The target was a DUF2384 domain-containing protein from Spirosoma aureum, with the sequence: MPAPDDDHIKRDQLPLSMAEDLADVLDLTDKEMATILTISIRTYHRLKQKGLLNPVASERLLMLKDLAEYGLEVFEDQSNFNEWLRFPLQELSNNSPLNLLDTATGIARIKTILGRIDYGVFS

The starting design was a minibinder of 94 residues: MRRRLSREERERAERRRRFLERLVAFGREMGFDPEDIERAERILSEMTPRSALPQGWMAIEPAKGARDVESAREAFREGLDVLEERLREEERRR

The target's site combined an acidic stretch (E73, E76, D77), a largely nonpolar patch (V74, F75, W84, F87, L89) bordered by N80 and E83, and the chain's end, I117 to S123. Binder helix 1 lay against that end, helix 3 crossed the patch, and helix 4 reached N80 and E83. Nothing was measured in a laboratory: every structure and outcome here was computed.

Relative to the starting design, the swap P54S in helix 3 greatly raised predicted affinity. Serine kept proline's contact with target F75, while binder W57 moved from target I117 toward N80, E83 and W84. Proline lacks a backbone NH and constrains a helix, so its removal may have let this one settle better. S54 was carried forward.

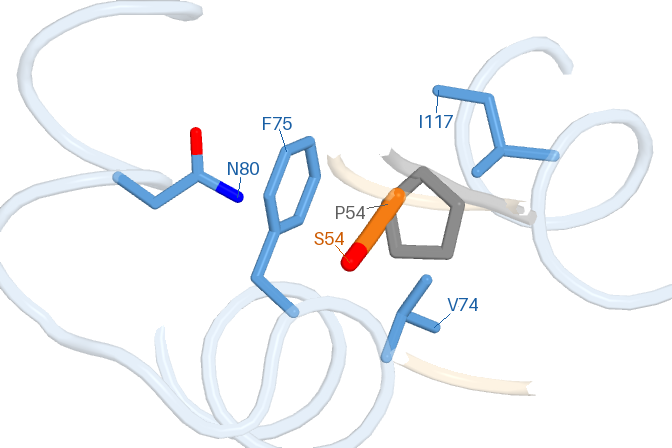
P54S near target V74, F75, N80 and I117, with the old side chain gray, the new one orange and target residues blue. Dashes in these pictures mark polar contacts in a single prediction; the description keeps to bonds found in a majority of the models.

Given L53V, also in helix 3, binding was expected to diminish. Leucine had only grazed target I117, D118 and G120, and valine no longer reached D118. Binder W57 lost its hydrogen bond to target N80, perhaps because a β-branched residue suits a helix less well. Leucine stayed.

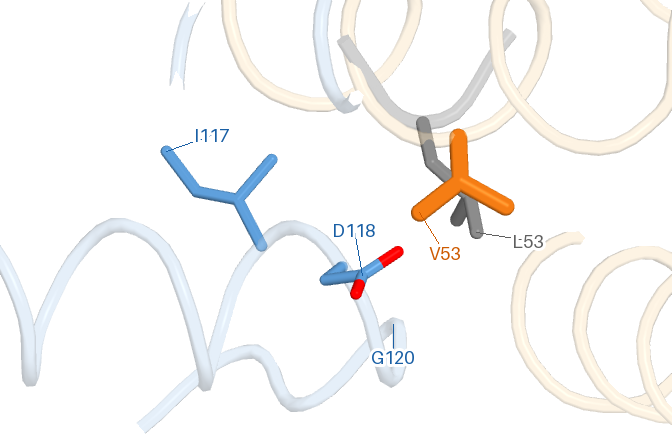
L53V near target I117, D118 and G120.

E61Q in helix 3 likely made a far better binder than the best design so far. Glutamate had rested on target F87 and L89; glutamine kept F87 and hydrogen-bonded to the backbone of S123. The pose shifted, with binder T48 reaching target E76 and binder R50 pairing with D118. A neutral amide plausibly suited these nonpolar neighbors better than a charge, and Q61 was retained.

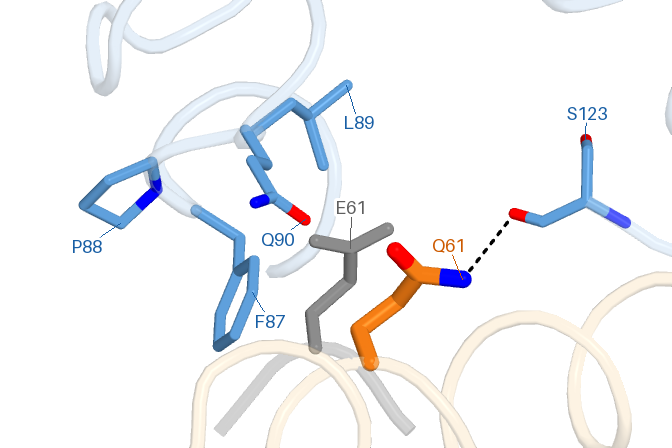
E61Q near target F87, P88, L89, Q90 and S123.

With E29R, S54P, Q61E and D81E in place, predicted binding fell sharply. Binder positions 29 and 81 made no lasting target contact before or after. The other swaps undid the earlier gains: proline lost the hydrogen bond that S54 now made to target V74's backbone, and glutamate lost the one to S123. These reversions were the likeliest cause, though neither was isolated here, and the candidate was dropped.

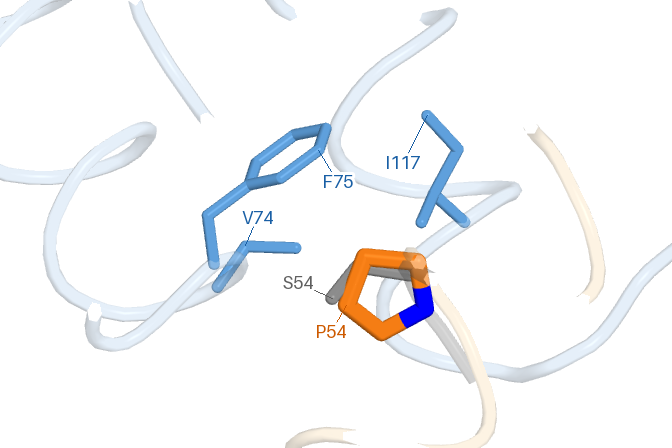
S54P near target V74, F75 and I117.

Against the best design so far, L53Y greatly lowered predicted affinity. Tyrosine kept leucine's contact with target G120 and added I117, but binder W57 and K64 lost their hold on target S123. Since valine had also fared worse, the position appeared to need leucine's particular shape.

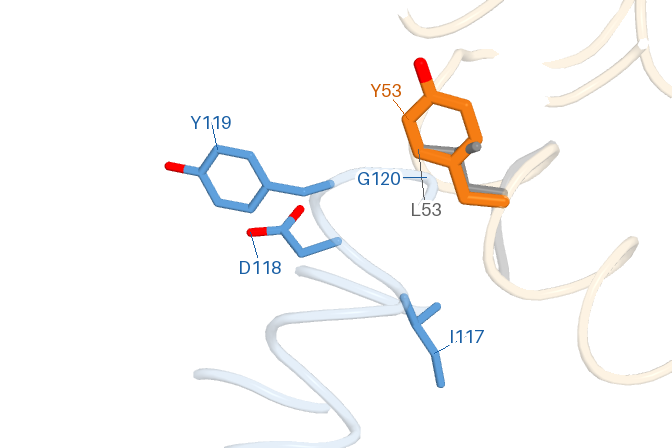
L53Y near target I117, D118, Y119 and G120.

Much weaker binding was expected from R86D in helix 4. Arginine had hydrogen-bonded to target N80 and formed a salt bridge with E83, whereas aspartate only brushed N80. The swap removed both reach and positive charge beside an acidic residue, which probably explained the loss.

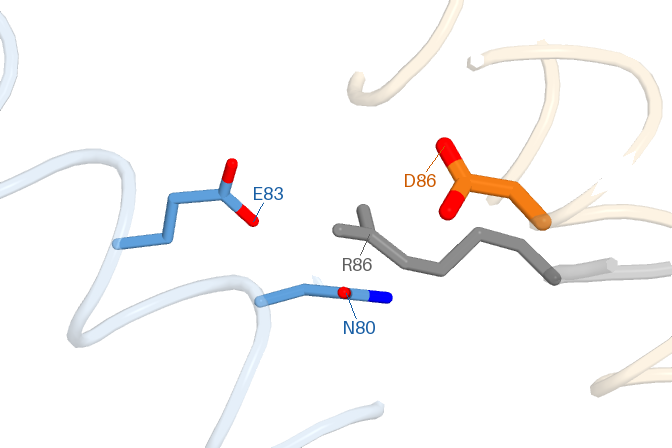
R86D near target N80 and E83.

F19A in helix 1 likely made a far poorer binder. Phenylalanine had lain against target G120 and F122, and alanine held neither. Binder F26 also lost F122, suggesting that F19 organized the nonpolar cluster around this target ring.

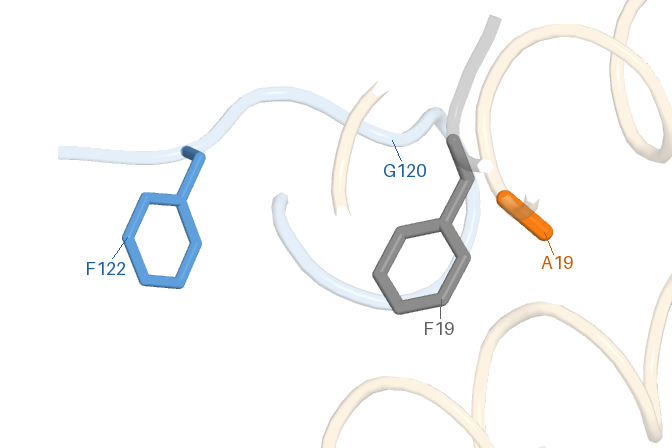
F19A near target G120 and F122.

With F19Y, predicted binding fell steeply. Tyrosine still met target F122 but lost G120, and binder R50 exchanged its salt bridge to target E73 for one to E76. Glycine lets a ring lie close to the backbone, and that fit may have left no room for a hydroxyl. F19 was kept.

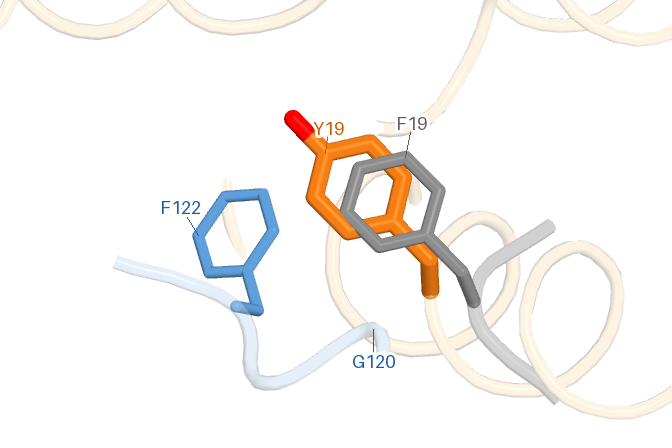
F19Y near target G120 and F122.

Together, F19Y, R22K, R50G and L53Q greatly reduced predicted affinity. In a shifted pose, binder Y19 and K22 both touched target G120 and F122. Glycine, however, lost R50's salt bridges to target E73 and D118, and glutamine gave up L53's packing on G120 for glancing contacts. F19Y had been harmful alone, so the share of the other swaps could not be assigned.

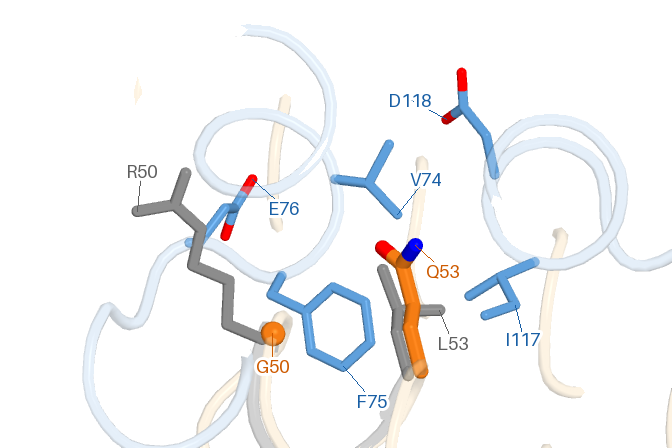
R50G and L53Q near target V74, F75, E76, I117 and D118, with the old binder laid onto the new pose.

Given R15E in helix 1, binding was expected to weaken. Glutamate preserved arginine's packing on target Y119 but lost its hydrogen bond to the backbone of D118. It also brought negative charge near that aspartate, a possible source of repulsion.

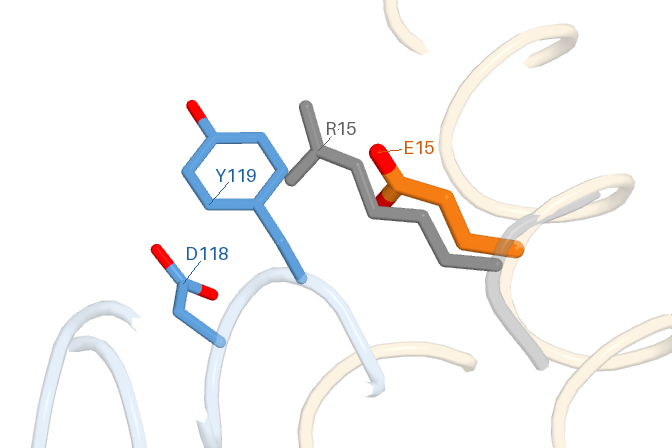
R15E near target D118 and Y119.

R86L likely gave a poorer binder than the best design so far. Leucine only skimmed target N80, losing the hydrogen bond there and the salt bridge to E83. The predicted cost was smaller than with aspartate, consistent with both lacking arginine's polar contacts and only aspartate adding a repelling charge. R86 remained.

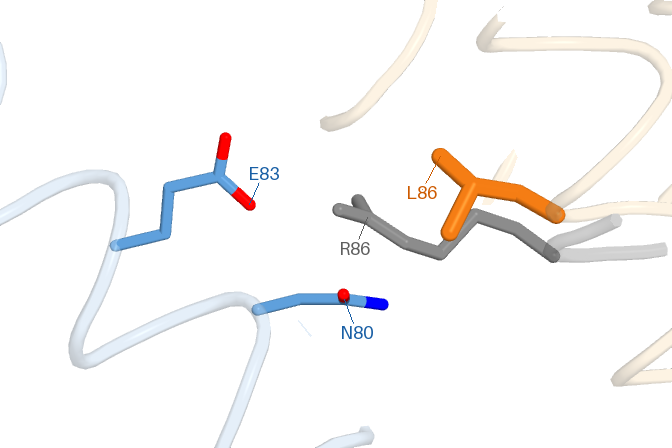
R86L near target N80 and E83.

With L23F in helix 1, predicted binding stayed about level. Both side chains rested on target F122, so this side of the cluster seemed to accept a larger nonpolar group without benefiting from it. The swap was not kept.

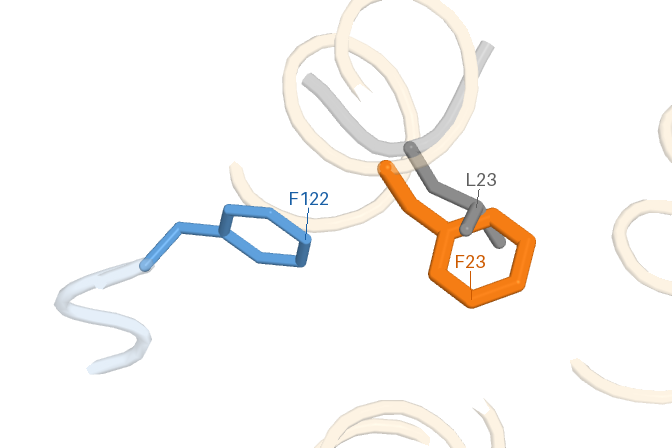
L23F beside target F122.

The combination of F26W, W57H, P62R and G65Q raised predicted affinity above the best design so far. In helix 1, W26 kept the contact with target F122. In helix 3, H57 hydrogen-bonded to target W84 and stayed on I117, giving up L89 and S123, while R62 kept F87 and added a salt bridge to E83. Where glycine had made no lasting contact, Q65 lay on target F87 and P88 and hydrogen-bonded to N94 and the P88 backbone. Replacing proline and glycine may also have steadied the helix. No single swap could be credited, and all four were carried forward.

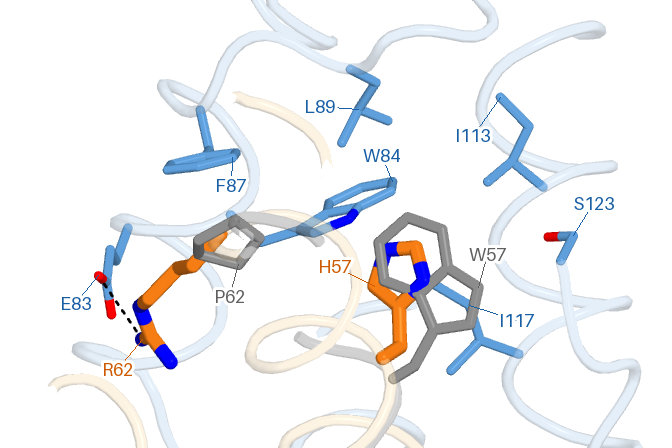
W57H and P62R near target E83, W84, F87, L89, I113, I117 and S123.

Binding was expected to be essentially unaltered by R15H. Like glutamate, histidine kept target Y119 and lost the hydrogen bond to D118's backbone. That bond therefore looked dispensable, and glutamate's charge became the likelier reason for its penalty. R15 was retained.

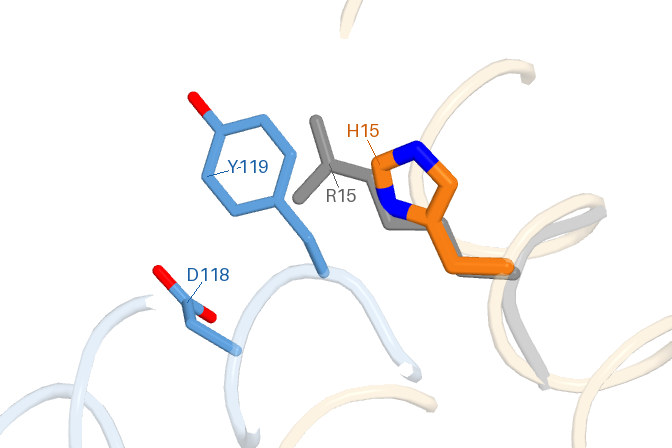
R15H near target D118 and Y119.

R22V, S51M, I60M and Q65G together likely made a poorer binder. V22 and M60 still touched target F122, but binder L23 and W26 no longer did. Methionine replaced S51's hydrogen bond to target E76 with simple packing, and glycine erased Q65's contacts with F87, P88 and N94. Any of these losses could have mattered, and the candidate was set aside.

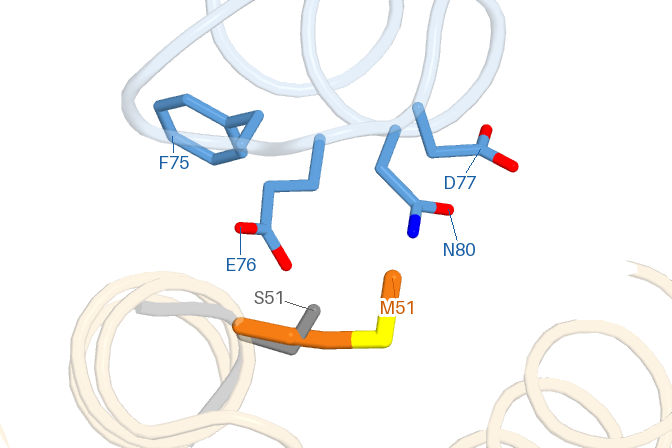
S51M near target F75, E76, D77 and N80.

With R93Y in helix 4, predicted binding held roughly steady. Arginine's salt bridge to target D77 disappeared, and tyrosine found no stable partner. This ion pair near the binder's end apparently contributed little, though R93 stayed.

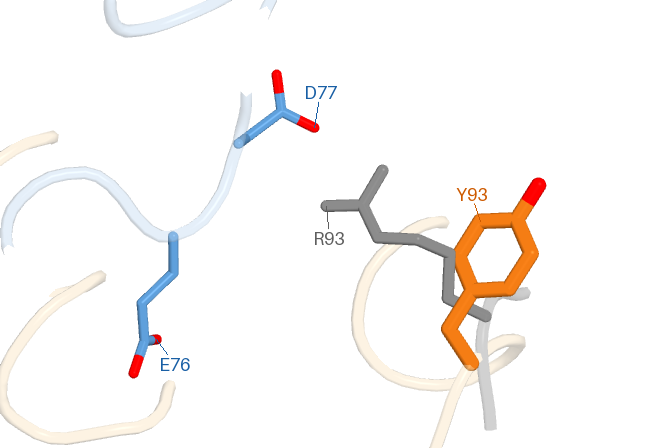
R93Y near target E76 and D77.

R62H left predicted affinity close to that of the best design so far. Histidine kept the contact with target F87 and lost the salt bridge to E83, suggesting that this bridge was not essential to the earlier combined gain. R62 was kept.

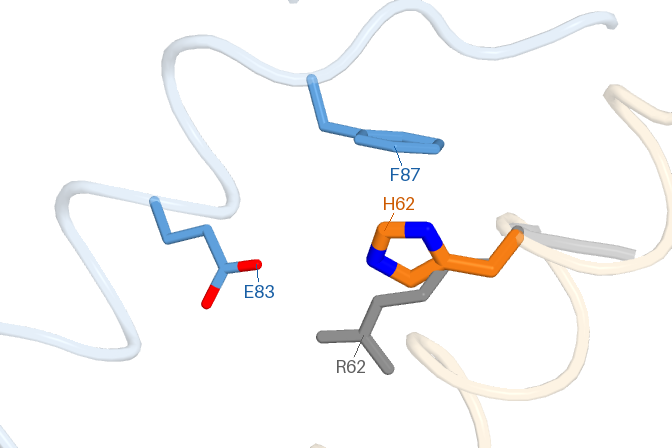
R62H near target E83 and F87.

Given R50E in helix 3, binding was expected to be greatly diminished. Arginine had packed against target E73 and E76 and formed salt bridges with E73 and D118. The glutamate candidate could not be placed on the target with confidence, so its contacts were unknown, but repulsion among these acidic residues was a plausible cause.

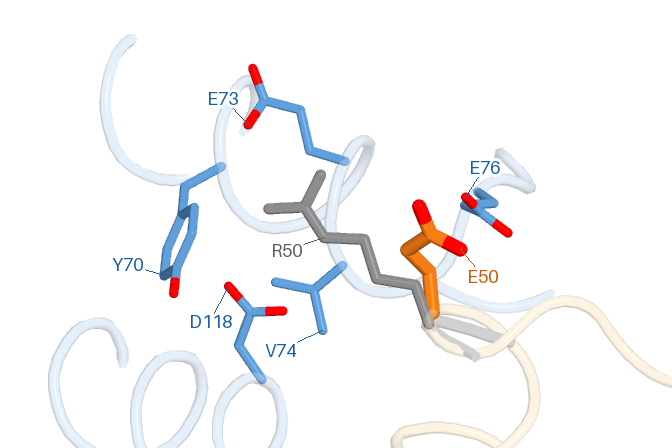
R50E near target Y70, E73, V74, E76 and D118, with the variant laid onto the earlier design's pose.

The best design overall carried F26W, P54S, W57H, E61Q, P62R and G65Q. It was predicted to bind far better than the start, with a confidently modelled interface, and its sequence was: MRRRLSREERERAERRRRFLERLVAWGREMGFDPEDIERAERILSEMTPRSALSQGHMAIQRAKQARDVESAREAFREGLDVLEERLREEERRR

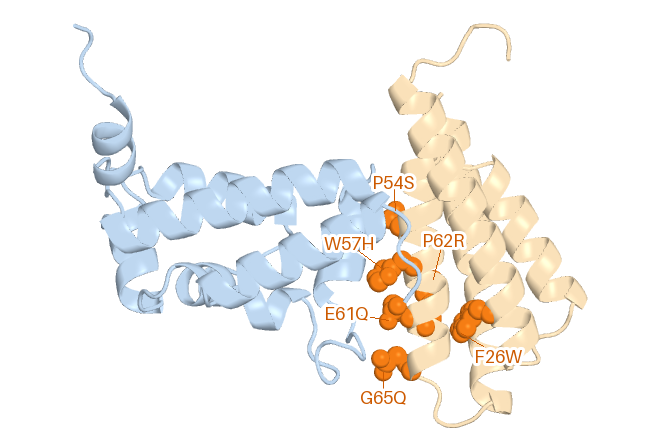
The whole final complex, with the target pale blue, the binder pale orange and side chains that differ from the start shown as orange spheres.

For this target, the predictions favored arginine at binder positions 50 and 86, the former among target E73, E76 and D118 and the latter against N80 and E83. Salt bridges from positions 62 and 93 appeared optional. Around target G120 and F122, they favored phenylalanine at 19 and leucine at 53, with either leucine or phenylalanine at 23. Along helix 3 they preferred neutral polar side chains, with serine at 54 against target V74 and F75 and glutamine at 61 against F87 and L89. W26, H57, R62 and Q65 were supported only as a group. They argued against acidic residues at 15, 50, 61 and 86, proline at 54, and reshaping the side chains at 19 and 53, where even a single added hydroxyl on F19 carried a large predicted cost.